Editing a minibinder against a DUF3224 protein

The target is a DUF3224 domain-containing protein from Amycolatopsis magusensis.

Target sequence: MKVLAGRFVLDLWEEDVYDEQEGIRLLRIRNKRTFEGDLQGTVKANRLQTRTPGGLVAYVGMERVRAEIEEGGCAFALRHSAVGDASIGSASIDVVPGSGTRELRGSRPAEVESPGPAE

Starting binder: MPEFEVEVEDDDNGNLKATVTVTNPETGREAREEFEDGGDGPADLDDAEFLQRVFVMIEEMMAEALSFA

Predicted starting complex, target first:
């Protein structure tokens, strides 16, 4: 059994309220997040979101994930659709078909890094 | 900020099982889910499809359990 631990870091949360009527707000949100620890990655995302005066949030969004673990990595896009409040939430998050790629760390070929530097 | 932990088990037959736990340290709320790679899934930890499934699970748990709290 292998255990990978980490945490989120919110790097950017930029809100643009582009419509508001009677406490109902429509927003564009640009955000960036980092996963730190054993499983590493970055996320760049854009949301379209509604907030209501009762505390309900609904959003759709697209995000680009770049994820790394050890010598492997990939990039892909996620589609988000979510709705909820402080009590209950529901989300649907999918990988966008055809958006996945494998990534080499720092563009270094495998022969450059032969199995371990001491070997 | 929310924290996560992924436990990965590697079966003899090439199956991978992952258990994902997401914790909100401000509220103490914790969510835990697991999935198992079926017969047509990726075979190792650094496979792109496995990483995608892990990240989707983390994001989904974040959105459902922690983002609206």

All structures and binding outcomes here are computed, not measured, and may be mistaken.

Candidate 1 is F4V/Q52I/E59Y. Binder Phe4 touches target Phe8, Phe35 and Leu39, Gln52 meets target Phe76, and Glu59 forms a salt bridge with target Arg33. How does it compare with its parent, the starting binder?

Prediction: It is inferior by the score and is dropped. It cannot be placed reliably on the target, so the cause is uncertain.

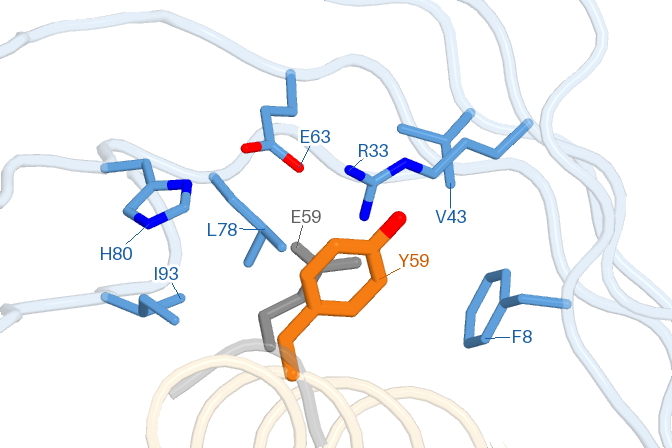
E59Y near target Arg33 and Glu63, with the old side chain gray, the new one orange and target residues blue. In every panel, a dashed line is a polar contact in that particular model; the text goes by what most predictions agree on, which may be fewer bonds.

Candidate 2 is P2G/L45V/E59R. Binder Pro2 rests on target Phe8, Leu45 has no steady partner, and Glu59 lies near both Arg33 and Glu63 of the target. What happens?

Prediction: The modelled interface improves, and this becomes the parent. Gly2 keeps a backbone hydrogen bond to target Phe8, and Val45 reaches target Ile69. Arg59 pairs with target Glu63 but sits near the like-charged Arg33. The added packing or the exchanged salt bridge may be responsible.

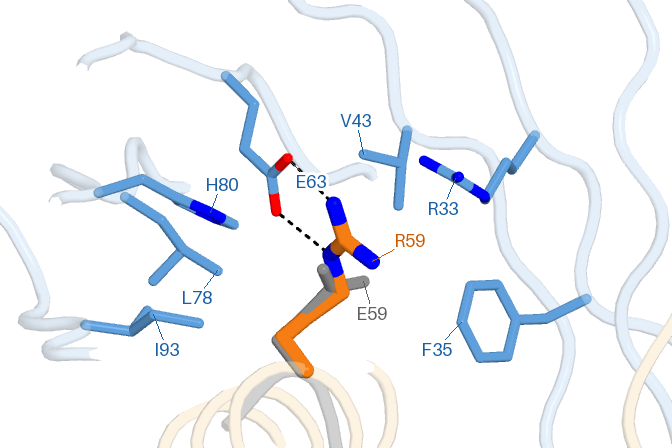
E59R near target Arg33, Glu63 and His80.

Candidate 3 is F4D/Q52E/F68M. Binder Phe4 touches target Phe35, Gln52 meets target Phe76, and Phe68 covers target Ala82 to Gly84. What follows?

Prediction: A much weaker binder is expected, with no dependable placement. Putting a charge into the nonpolar surroundings of binder position 4 is a plausible cause.

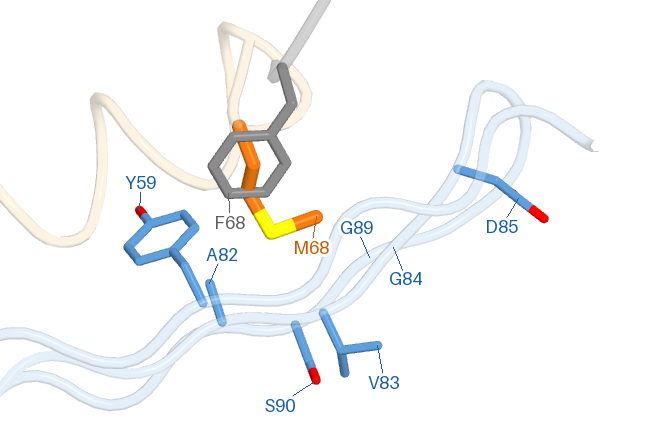
F68M near target Ala82, Val83 and Gly84.

Candidate 4 is A48R/L51F/E64W. In the binder helix, Ala48 and Leu51 touch target Cys74, while Glu64 grazes target Gly89. How do larger side chains fare?

Prediction: Predicted binding is reduced. Arg48 approaches target Arg102, Phe51 reaches target Leu4 and Leu39, and binder Val45 and Phe55 lose contacts. Repulsion and crowding may both contribute.

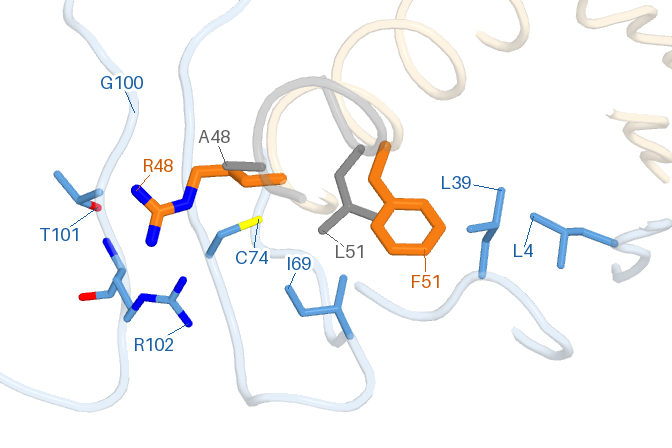
L51F/A48R near target Leu4, Leu39 and Arg102.

Candidate 5 is R29Q/Q52Y/V56L. Binder Arg29 hydrogen-bonds to the backbone of target Ser87, Gln52 touches target Phe76 and Val95, and Val56 meets target Ile93. What is the effect?

Prediction: The modelled interface deteriorates sharply. The hydrogen bond disappears, Tyr52 keeps only target Phe76, and Leu56 shifts to target Leu78. The bulkier pair may unsettle the helix's fit.

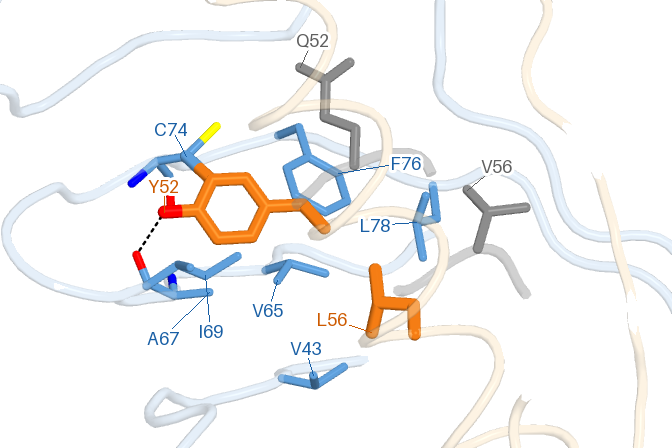
Q52Y/V56L near target Phe76 and Leu78.

Candidate 6 is G2I/F4I/M62E. Binder Gly2 and Phe4 make backbone hydrogen bonds to target Phe8 and Gly6, and Met62 touches target Phe8 and Arg33. How does it rank?

Prediction: It is far inferior by the score. Glu62 gains a salt bridge to target Arg33, but both backbone bonds are lost. Frayed strand pairing probably outweighs the gain.

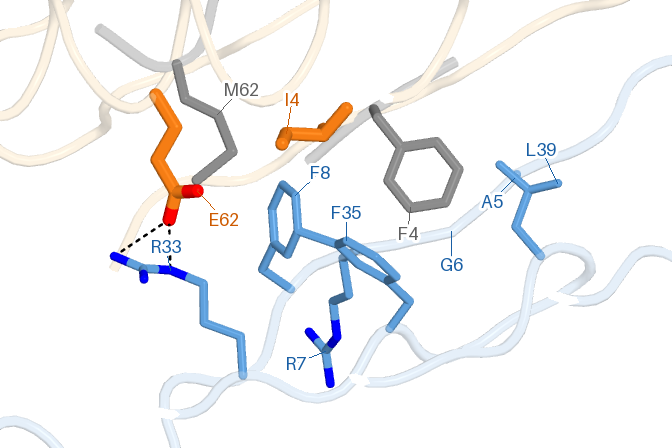
F4I/M62E near target Gly6, Phe8 and Arg33.

Candidate 7 is F4V/V56N/A63R. Binder Phe4 lies against target Phe35, Val56 touches target Ile93, and Ala63 brushes target Ala91. What results?

Prediction: Predicted binding is greatly reduced, and no clear binding mode emerges. A smaller residue and polar ones may suit these nonpolar sites poorly.

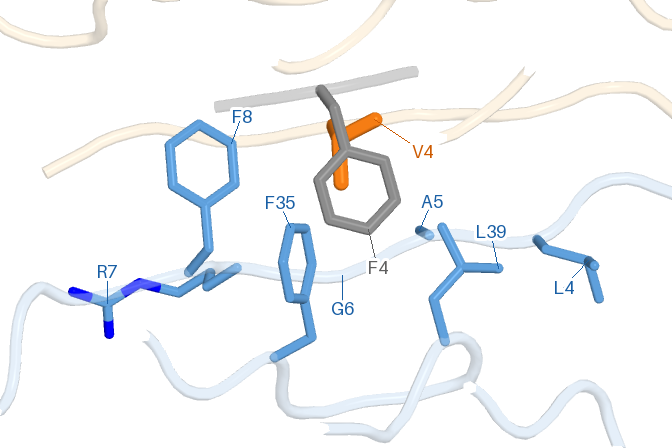
F4V near target Phe8, Phe35 and Leu39.

Candidate 8 is F4T/F55I/R59Y. Binder Phe4 and Phe55 share target Phe35 and Leu39, while Arg59 pairs with target Glu63. What should be expected?

Prediction: It is expected to be a far weaker binder, and its position is unresolved. Shrinking both aromatic residues may hollow out the interface, and tyrosine cannot keep the salt bridge.

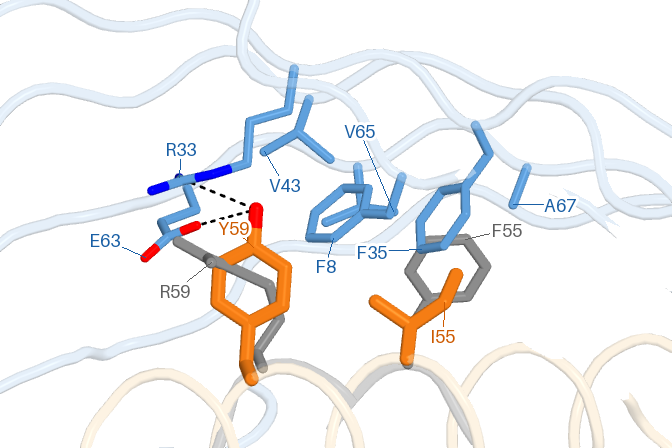
R59Y/F55I near target Phe35, Glu63 and Val65.

Candidate 9 is F4M/D46S/L51Y. Binder Phe4 touches target Ala5 to Arg7, Asp46 sits near target Glu70, and Leu51 meets target Ile69, Gly73 and Cys74. How does it fare?

Prediction: The modelled interface deteriorates. Met4 keeps the backbone bond but covers less of the target strand, Ser46 has no steady partner, and Tyr51 retains only target Ile69. Poorer packing is the likely cost.

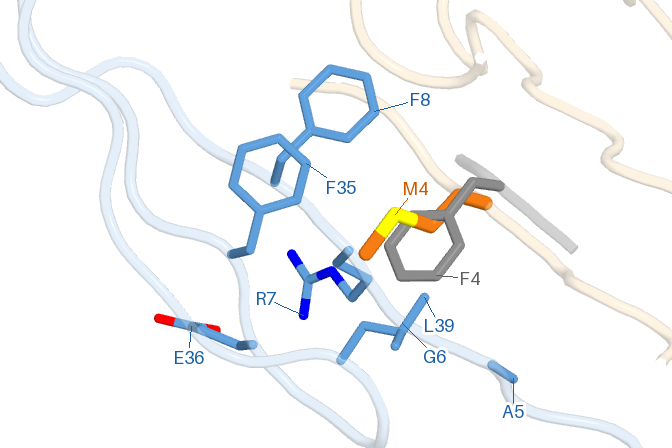
F4M near target Gly6, Phe35 and Leu39.

Candidate 10 is D46S/M62S/F68N. Binder Asp46 neighbors target Glu70, Met62 touches target Phe8 and Arg33, and Phe68 covers target Val57 and Ala82 to Gly84. What happens?

Prediction: Predicted binding is essentially unchanged, and the parent stays. Ser46 meets target Glu71, Ser62 still touches target Phe8, and Asn68 leaves the old patch. That patch may be dispensable, or relief of charge repulsion may offset its loss.

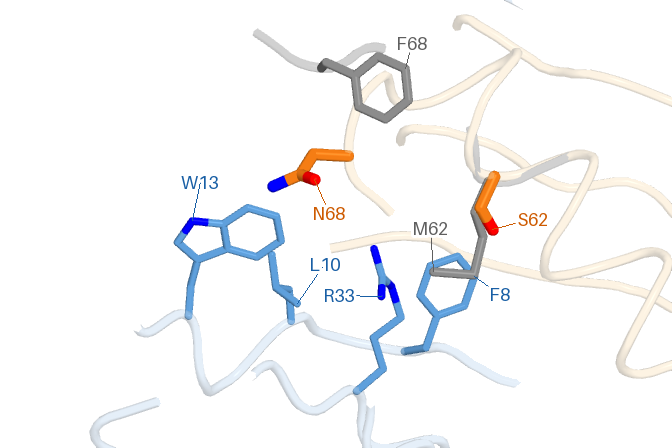
F68N/M62S near target Phe8 and Arg33, with the old binder laid onto the new pose.

Candidate 11 is F4R/F55L/L66I. Binder Phe4 and Phe55 rest against target Phe35 and Leu39, and Leu66 skims target Phe8. What follows?

Prediction: By the score it is far inferior, and no trustworthy complex emerges. Arginine in a nonpolar site, together with a smaller residue 55, could disrupt the hydrophobic cluster.

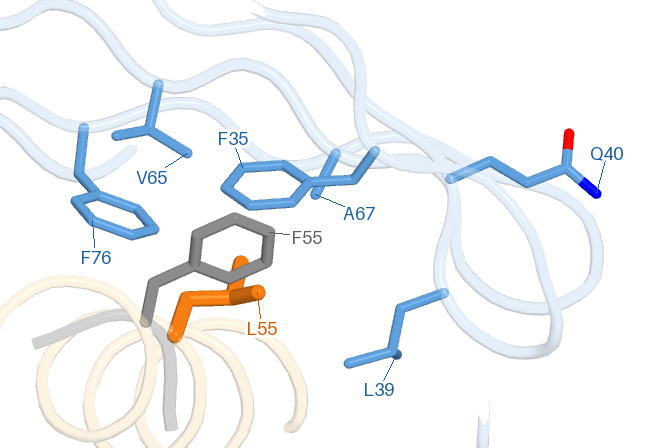
F55L near target Phe35, Leu39 and Val65.

Candidate 12 is F4I/L51I/Q52R. Binder Phe4 touches target Phe35 and Leu39, Leu51 meets target Ile69 and Cys74, and Gln52 lies on target Phe76 and Val95. How does it compare?

Prediction: It is expected to be a stronger binder and becomes the parent. Ile4 contacts target Phe8 and Phe35, Ile51 adds target Ala67 and Gly72, and Arg52 stays on target Phe76. The branched side chains may fit more snugly. Ile4 also keeps the backbone bond to target Gly6, suggesting that candidate 6 suffered from its accompanying edits.

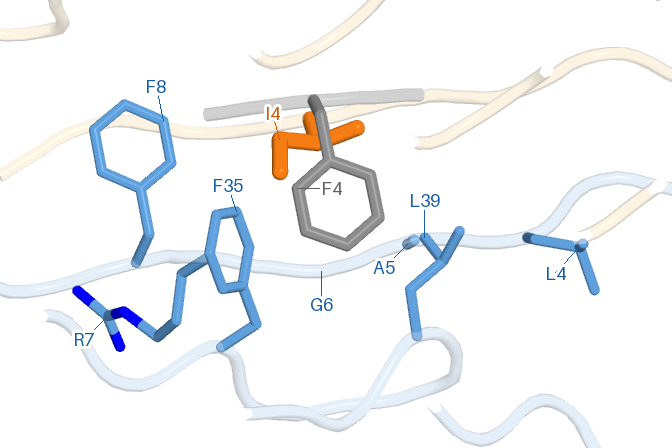
F4I near target Gly6, Phe8 and Phe35.

Candidate 13 is E7I/M62H/E64D. Binder Glu7 grazes the target's N-terminus, Met62 touches target Phe8, Arg33 and Phe35, and Glu64 hydrogen-bonds to the backbone of target Ala91. What is the effect?

Prediction: Predicted binding is sharply reduced. Histidine may fit poorly, or aspartate may be too short for the bond, but there are no reliable contacts to settle this.

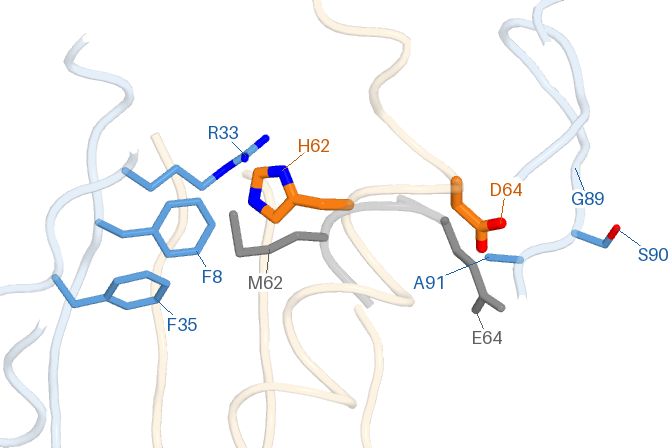
E64D/M62H near target Phe8, Arg33 and Ala91.

Candidate 14 is E60K/A63V/S67P. Binder Glu60 touches target Ala91 and Ile93, Ala63 only brushes them, and Ser67 skims target Arg47 and Tyr59. What results?

Prediction: It is superior by the score and becomes the parent. Val63 settles on target Gly89 to Ala91, and Pro67 meets target Ala86. This packing may outweigh the looser contact of binder Lys60 and the lost hydrogen bond from binder Glu64.

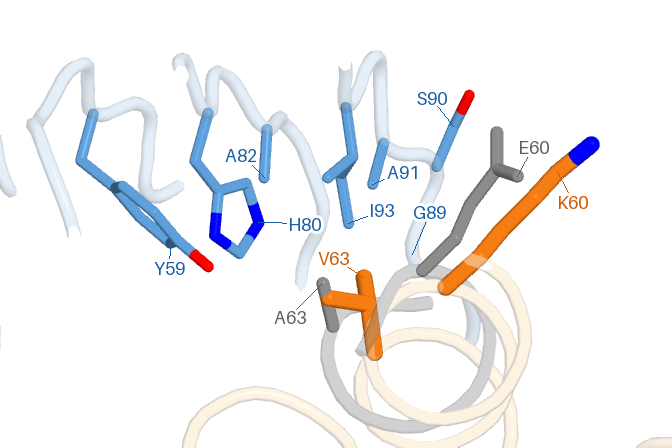
A63V/E60K near target Gly89, Ala91 and Ile93.

Candidate 15 is M1G/E5L/R59Q. Binder Met1 touches target Val9, Glu5 meets target Val3, and Arg59 bonds with target Glu63 and His80. How does it fare?

Prediction: A weaker binder is expected. Gly1 makes only glancing contact, and Leu5 stays on target Val3. Gln59 touches target Val43 and Leu78 but lacks the salt bridge and hydrogen bond, a probable part of the cost.

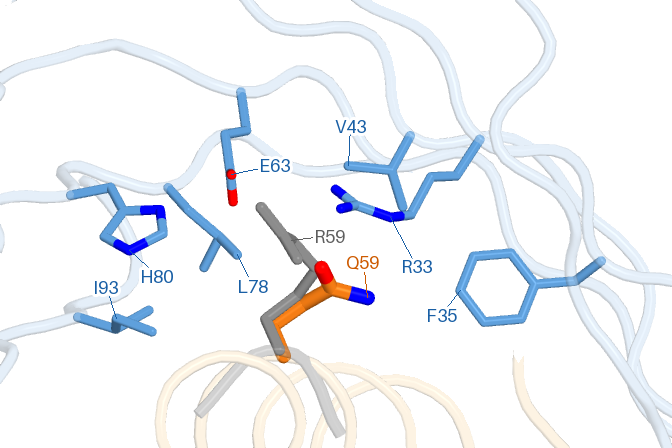
R59Q near target Val43, Glu63 and His80.

Candidate 16 is E3D/M62S/E64K. Binder Glu3 grazes target Gly6 to Phe8, Met62 touches target Phe8, Arg33 and Phe35, and Glu64 brushes target Gly89. What happens?

Prediction: It is about level by the score, so the parent stays. Asp3 and Ser62 hardly reach the target, and Lys64 has no steady partner, suggesting that the replaced side chains are not essential.

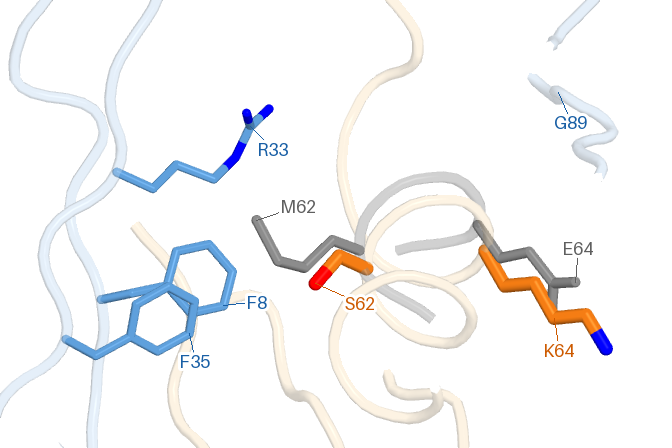
M62S/E64K near target Phe8, Arg33 and Gly89.

The best design is candidate 14, which accumulates P2G/F4I/L45V/L51I/Q52R/E59R/E60K/A63V/S67P. It is far superior to the start by the score, and its interface is modelled with confidence.

Final binder: MGEIEVEVEDDDNGNLKATVTVTNPETGREAREEFEDGGDGPADVDDAEFIRRVFVMIRKMMVEALPFA

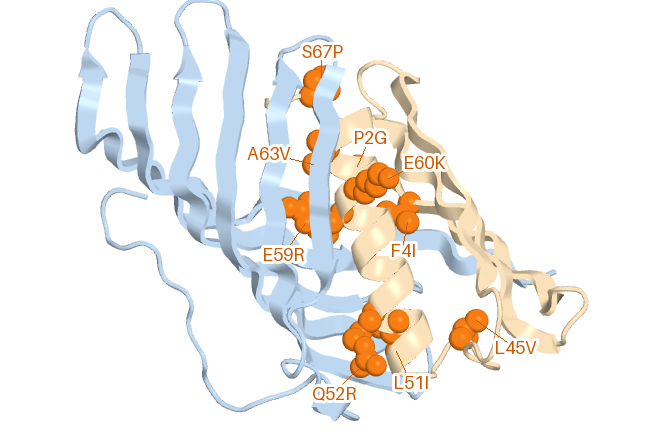
The final complex, with the target pale blue, the binder pale orange and side chains that differ from the start as orange spheres.

The predictions favor a binder strand whose positions 2, 4, 6 and 8 pair with the backbone of target Phe8, Gly6, Leu4 and Lys2. Alongside it they favor nonpolar packing: binder Ile4 and Phe55 on target Phe35 and Leu39, Val45 and Ile51 on target Ile69, Val56 on target Ile93, and Val63 on target Ala91. Arginine is preferred at binder position 59, where it reaches target Glu63 and His80.

The predictions disfavor candidates with small or charged residues at binder position 4, aromatics at 51, replacements for Phe55 or Val56, or broken strand pairing. Binder position 62 appears to tolerate serine, whereas glutamate and histidine accompany large predicted losses. Because every candidate combines edits, each single-position preference remains an inference.